Designing a nanobody against BEN domain-containing protein 5-like

The target is BEN domain-containing protein 5-like, from Clupeocephala, with this sequence: MEKKDGKIHIGTDIWLREEVWRKIDSTTKDSLFVKELAVAIWGTAELMGRSVSGKDCPSKTTEAKPPLTPCKLGTVKECFRGWLIKQNMEKTEREKREKLSGYLISQKIQDLLKKGKKQLK

The starting nanobody, numbered sequentially like the target, is: QVQLQESGGGLVQPGGSLRLSCAASGLTFSFREVSWYRQAPGKERELVATTLSIMNVTQYADSVKGRFTISRDNAKNTVSLQMNSLKPEDTAVYYCNLRRYYGDGYYDYWGQGTQVTVSS

A model of the two together, with the target as the first chain:
Amino acid sequence: MEKKDGKIHIGTDIWLREEVWRKIDSTTKDSLFVKELAVAIWGTAELMGRSVSGKDCPSKTTEAKPPLTPCKLGTVKECFRGWLIKQNMEKTEREKREKLSGYLISQKIQDLLKKGKKQLK
Amino acid sequence: QVQLQESGGGLVQPGGSLRLSCAASGLTFSFREVSWYRQAPGKERELVATTLSIMNVTQYADSVKGRFTISRDNAKNTVSLQMNSLKPEDTAVYYCNLRRYYGDGYYDYWGQGTQVTVSS
């Protein structure tokens, strides 16, 4: 991996502090990998203002949130695939888990929104 | 416009070696999943080798492990497949693939292919 000034390049224009990447890369759970990588790439504030696809429930009156940046979302998926490949799991199971990255990010966004509401009180 | 061009194919005797190369224009191989696939007549296209530089991960089909080596040269924007100890069953058209993850999905880009023939 390319390194510069204590940072690691993980794709496109995305550079993370080496210690942040090492913590994320050393996780053992899919959810922790994806959620912590999303926070590292976008930050909590930006995640709370977006949705994964940019589509909301059509029966609601609330305005749809803008989607996650497509290039950055692509980077998360690519990193997650590589991390899963390193774990020597069966191909069919690996591919099934790869498809859950959007769901996991959506869960993180909802968790952050719930924490924000509690802290304001 | 993304274009991939394979080269290095040819006729070789069993036990011989060939080195395939894939050059890209319009998109860099850096930080991308790049793979070699092959397709023999009457068979489905199958994965041979994959490299993901972002995670320093390589994968090989069981049938080629220990004989084939995938490598990349980001400065030249090329990916290569070194094929040693070639067997008649390695005879196929070999394709370079670049997978670009974008949004909730991905795009696959393919080269035209290069013929590898292993025979006496």

All structures and binding effects here are model predictions, and experiments might show something different.

The first template is the starting nanobody. Judged against it, L52->H in CDR2 with G103->A in CDR3 confers greatly diminished predicted binding. In the template, L52 only grazes target residues E78, R81, G82 and I85, while G103 makes a backbone-to-backbone hydrogen bond with the target's P70. The variant cannot be placed reliably on the target. Glycine allows backbone shapes that other residues resist, so alanine may disturb that bond, but the histidine could also be responsible.

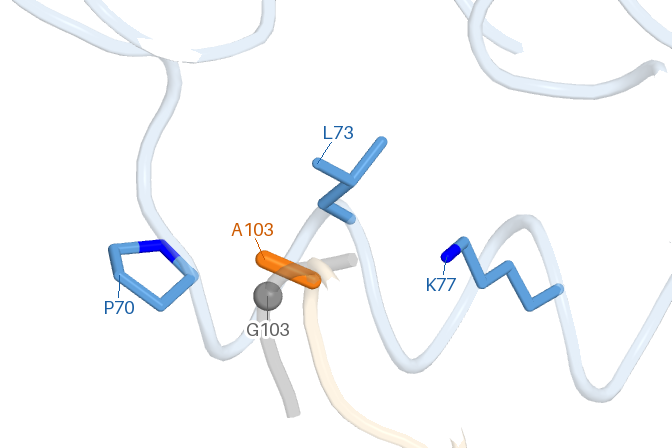
G103->A near target residues P70, L73 and K77, with the old side chain gray, the new one orange and the target's residues blue. The close-ups each come from a single predicted structure, whose polar contacts are dashed; the description keeps to bonds found in a majority of the models.

The next design pairs I54->L in CDR2 with G103->S, and on this prediction binding would be much weaker. The template's I54 rests against the target's I10 and C79, bridging a strand and a helix. Leucine keeps the hydrophobic character, whereas serine adds a side chain where the binder's backbone meets the target's P70. No dependable binding geometry emerges.

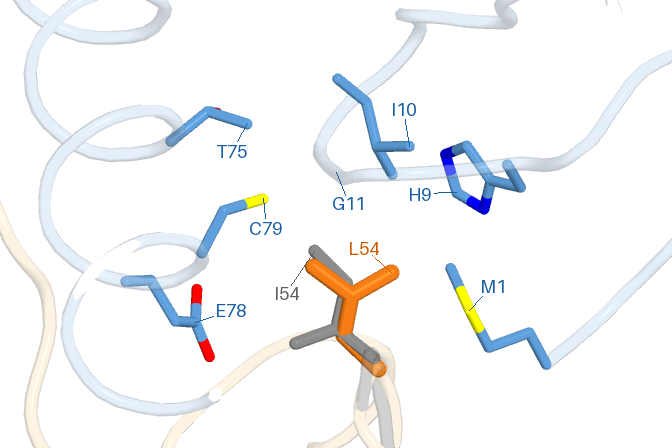
I54->L with target residues I10, E78 and C79.

With I54->L and Y101->F in CDR3, predicted binding is probably indistinguishable from the template's. L54 still touches the target's I10 and trades C79 for E78. F101 loses the tyrosine's hydrogen bond to target R81, but keeps its packing against G74, E78 and R81 and adds K77. The ring therefore seems more important here than the hydroxyl. Leucine being tolerated also points to G103->S as the likelier cause of the previous result. The template stays as it is.

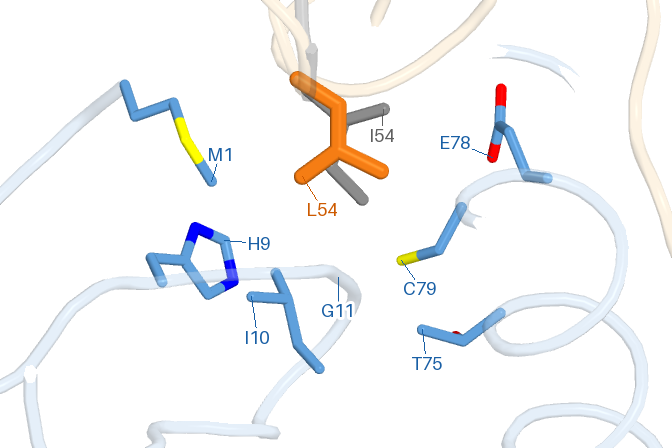
I54->L among target residues H9, I10, G11, E78 and C79.

For F31->L in CDR1 with G103->K, the computed verdict is a loss. F31 lies against the target strand at H9 and G11, where a flat ring can cover the backbone exposed by a glycine. Leucine lacks that flat face, and lysine puts a long, charged chain at the bond to target P70. Either could matter, and the variant's position is too uncertain to tell.

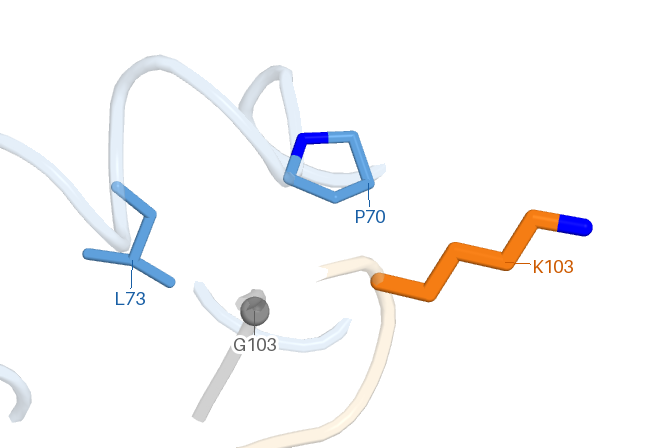
G103->K near target residues P70 and L73, with the variant laid onto the earlier design's pose.

Judged against the template, R99->E with R100->Y, both in CDR3, confers improved predicted binding. Neither arginine holds a steady contact with the target. E99 forms salt bridges with target R81 and K91, although it also comes near the like-charged E95, while Y100 just brushes E78 and R81. Elsewhere, the binder's E33 gains salt bridges to K91 and R94, and its Y37 gains a hydrogen bond to K91. The binder gives up hydrogen bonds from E33 to E78 and from Y101 to R81, along with Y101's packing on G74. Shedding two positive charges and adding a negative one plausibly suits this basic patch, though the two changes cannot be credited separately. This design becomes the template.

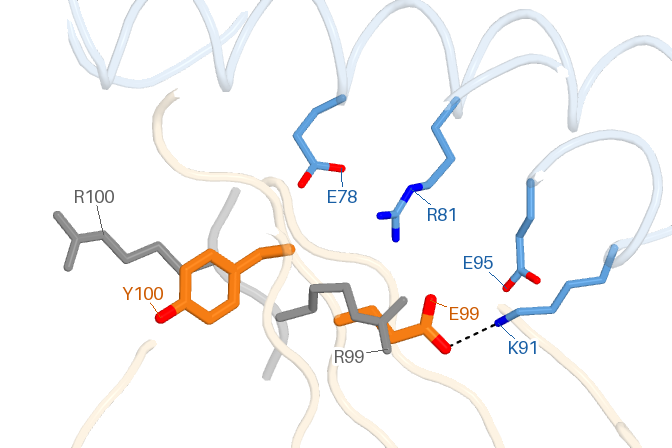
R99->E and R100->Y with target residues E78, R81, K91 and E95.

On this prediction, F31->G with N97->F in CDR3 would make binding much weaker. F31 now covers the target's H9, I10 and G11, and glycine removes that side chain altogether. N97 only skims target K91, and a bulky ring there may crowd its surroundings. The variant has no reliable placement, so both explanations remain inferences.

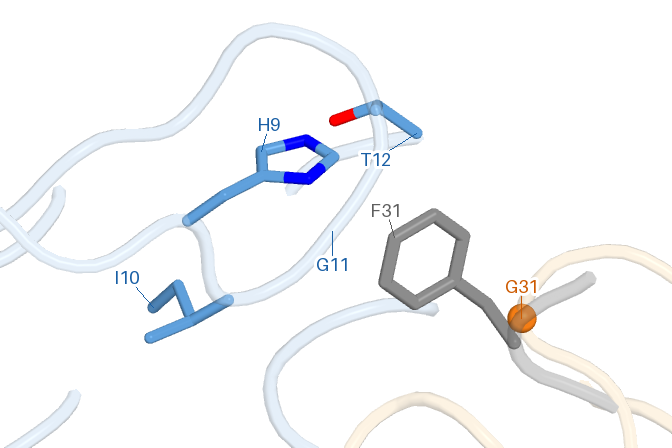
F31->G beside target residues H9, I10, G11 and T12.

The design carrying F31->W and Y102->N in CDR3 is predicted to be far looser than the template, and it too finds no settled position. Tryptophan keeps an aromatic face for the target strand but may be too large. Y102 packs against the target's P70 and C71, and the small, polar asparagine is a poor substitute for a ring lying on proline.

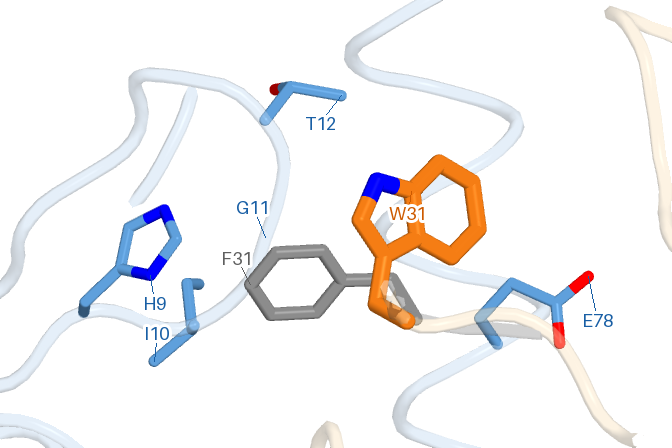
F31->W with target residues H9, I10, G11, T12 and E78.

For Y101->E with D104->L in CDR3, the computed verdict is a large loss. The template's Y101 packs on target K77 and R81, bonds through its backbone to E78, and makes a hydrogen bond to E98. D104 has only slight contact with target S53, L73 and K77. No trustworthy complex is obtained, but glutamate would remove the ring and bring negative charge toward two acidic target residues, which may be the problem.

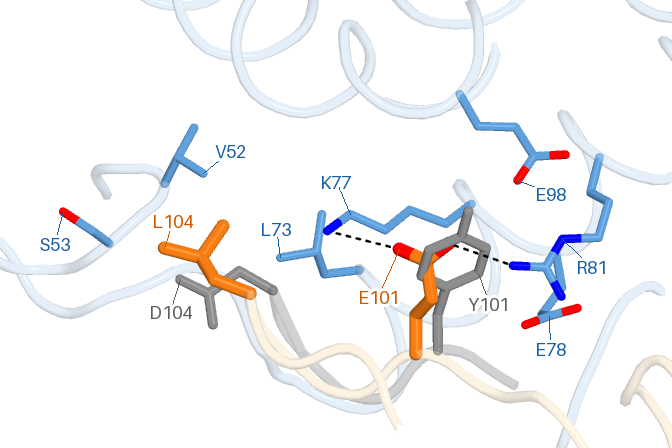
Y101->E and D104->L with target residues L73, K77, E78, R81 and E98.

Relative to the template, I54->V with M55->F in CDR2 confers diminished predicted binding. The shorter V54 barely reaches the target's I10 and C79, against which isoleucine packs. M55 sits among target residues W21, F33, G82 and W83, and F55 keeps all but F33 while adding C79 and K86. The salt bridge from binder E99 to target R81 also disappears. Looser packing at position 54 is a reasonable suspect, since the phenylalanine remains well engaged.

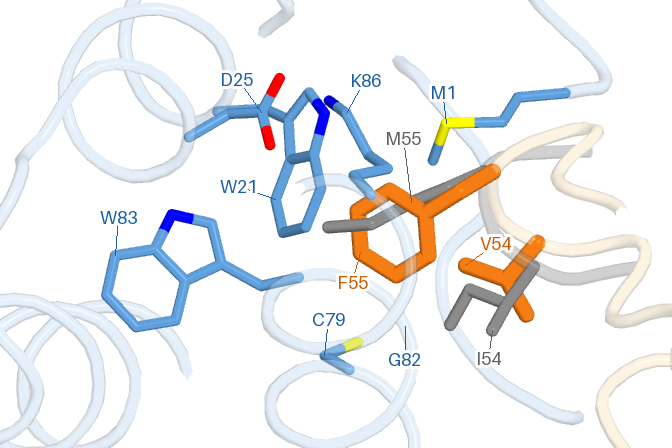
M55->F and I54->V with target residues W21, C79, G82, W83 and K86.

Combining I54->L with G103->F would, on this prediction, make binding much weaker. The variant has no credible fit in which to trace the contact with target I10 or the bond to P70. Since L54 is tolerated in an earlier design, the large ring replacing glycine is the likelier cause.

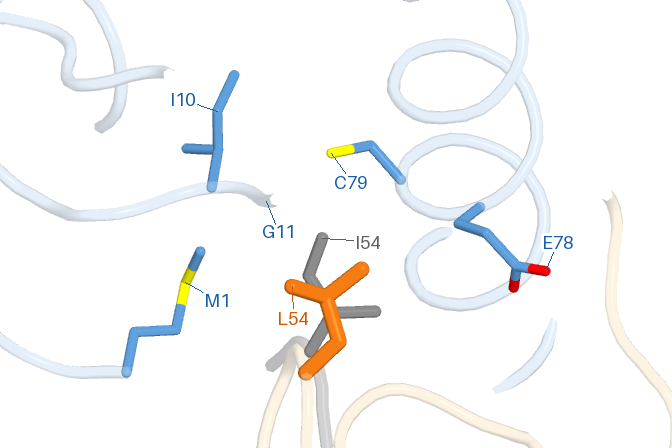
I54->L beside target residues M1, I10, G11, E78 and C79.

With M55->H and Y100->Q, predicted binding is far looser than the template's, and the placement is again uncertain. Histidine brings polar nitrogens into the largely hydrophobic site formed by target W21, F33, G82 and W83. Y100 has only marginal contact with target E78 and R81, so position 55 seems the more probable source, although the tyrosine could also support its own loop.

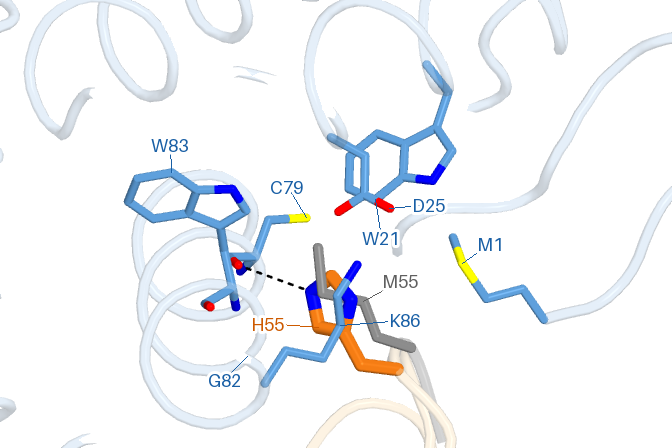
M55->H with target residues W21, G82, W83 and K86.

For E33->K in CDR1 with Y101->N, the computed verdict is a large loss. E33 forms salt bridges with target R81, K91 and R94. K33 still packs on R81, but now sets a positive charge beside both arginines. N101 keeps the contact with target K77 and hydrogen bonds to E78, yet loses R81 and E98. The binder's Y37 and L47 also let go of K91, and its L52 leaves R81. Charge repulsion and the missing ring probably both contribute.

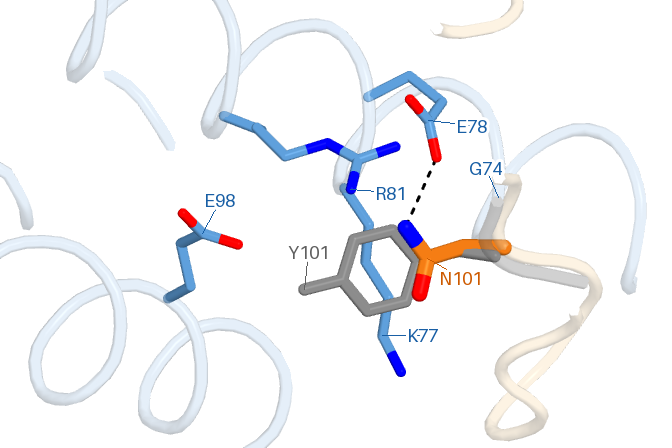
Y101->N with target residues G74, K77, E78, R81 and E98.

Judged against the template, M55->F with D104->S confers improved predicted binding. F55 keeps methionine's contacts with target W21, F33, G82 and W83 and extends to D25 and K86, as expected if a larger hydrophobic group fills this aromatic site better. S104, like the aspartate, touches the target only lightly, and binder I54 loses its packing on target I10. The earlier loss with M55->F may thus reflect its partner I54->V, although serine could contribute to the gain here. Both changes enter the template.

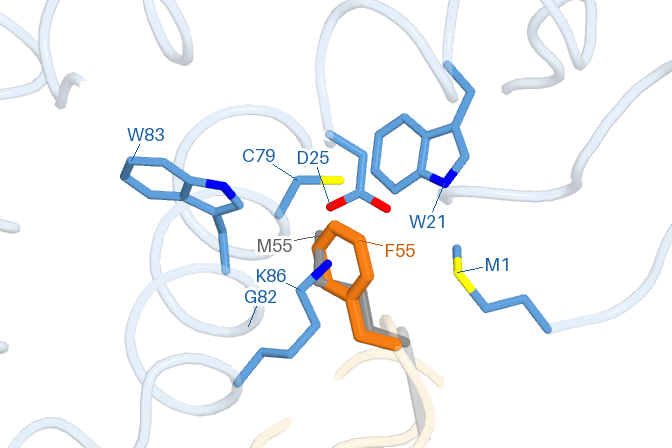
M55->F among target residues W21, D25, G82, W83 and K86.

On this prediction, Y101->I with Y106->F, both in CDR3, would make binding weaker. I101 still packs against target K77, E78 and R81, but the hydrogen bonds to E78 and E98 are gone. F106 keeps a faint contact with target R81 and loses one with E95, while binder E99 gains packing on R81. Hydrophobic bulk alone appears not to replace the ring at position 101, though the second change may play a part.

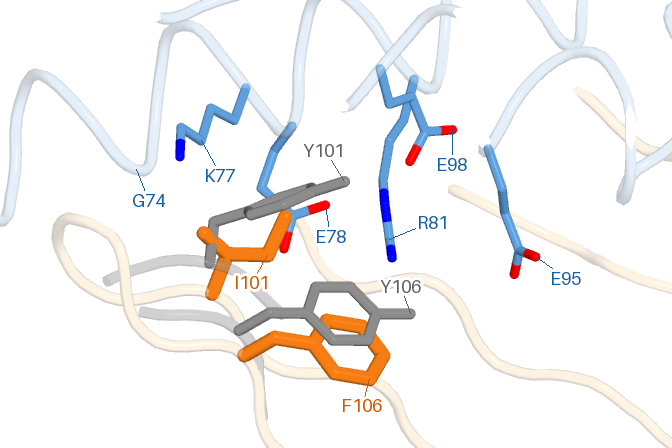
Y101->I and Y106->F with target residues K77, E78, R81, E95 and E98.

The design with E33->L and Y106->L is predicted to be tighter than the template. L33 keeps the packing on target R81 but gives up all of glutamate's salt bridges, and L106 only grazes R81. Binder Y101 regains target G74, while binder E99 loses its bridge to K91. These contacts do not readily explain the gain. Leucine may lie well along the arginine's hydrocarbon stem without the repulsion that lysine brings, but neither change is tested alone. Both are kept.

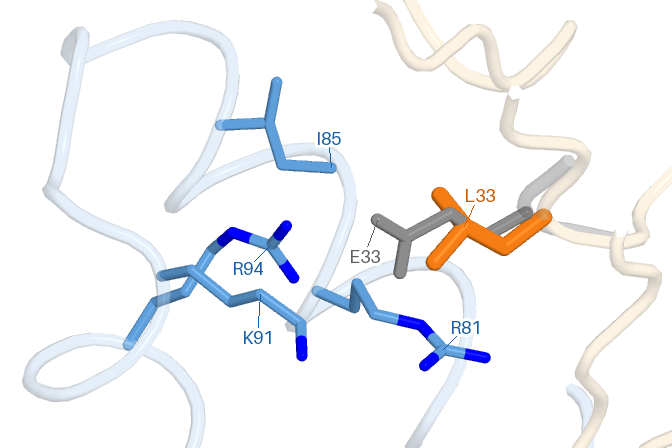
E33->L with target residues R81, I85, K91 and R94.

This last design is the best overall, with a confidently modelled interface and predicted binding far better than at the start. It carries E33->L, M55->F, R99->E, R100->Y, D104->S and Y106->L.

Its sequence is: QVQLQESGGGLVQPGGSLRLSCAASGLTFSFRLVSWYRQAPGKERELVATTLSIFNVTQYADSVKGRFTISRDNAKNTVSLQMNSLKPEDTAVYYCNLEYYYGSGLYDYWGQGTQVTVSS

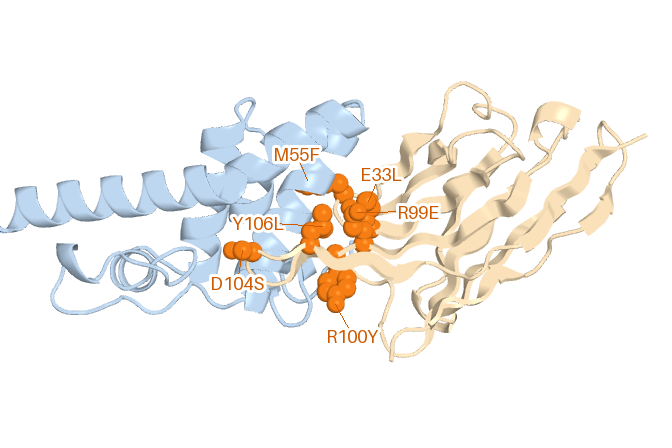
The final complex, with the target pale blue, the binder pale orange and the side chains that differ from the start as orange spheres.

Because every change comes paired with another, the lessons for single positions are inferences. The predictions favor a hydrophobic CDR2, with phenylalanine at binder position 55 against target W21, F33 and W83, and isoleucine or leucine at 54 near C79. Binder V57 and Q59 extend this contact over target I85. They also favor phenylalanine at 31 on the target's H9 to G11 strand, an aromatic ring at 101 along K77, E78 and R81, and tyrosine at 102 followed by glycine at 103 against P70. Around target R81, the preferred binder residues are glutamate at 99 and leucine at 33, where glutamate also serves. The predictions argue against positive charge facing target R81, K91 and R94, against a polar residue at 55 or a shorter one at 54, against losing the rings at 31, 101 and 102, and against adding a side chain at 103.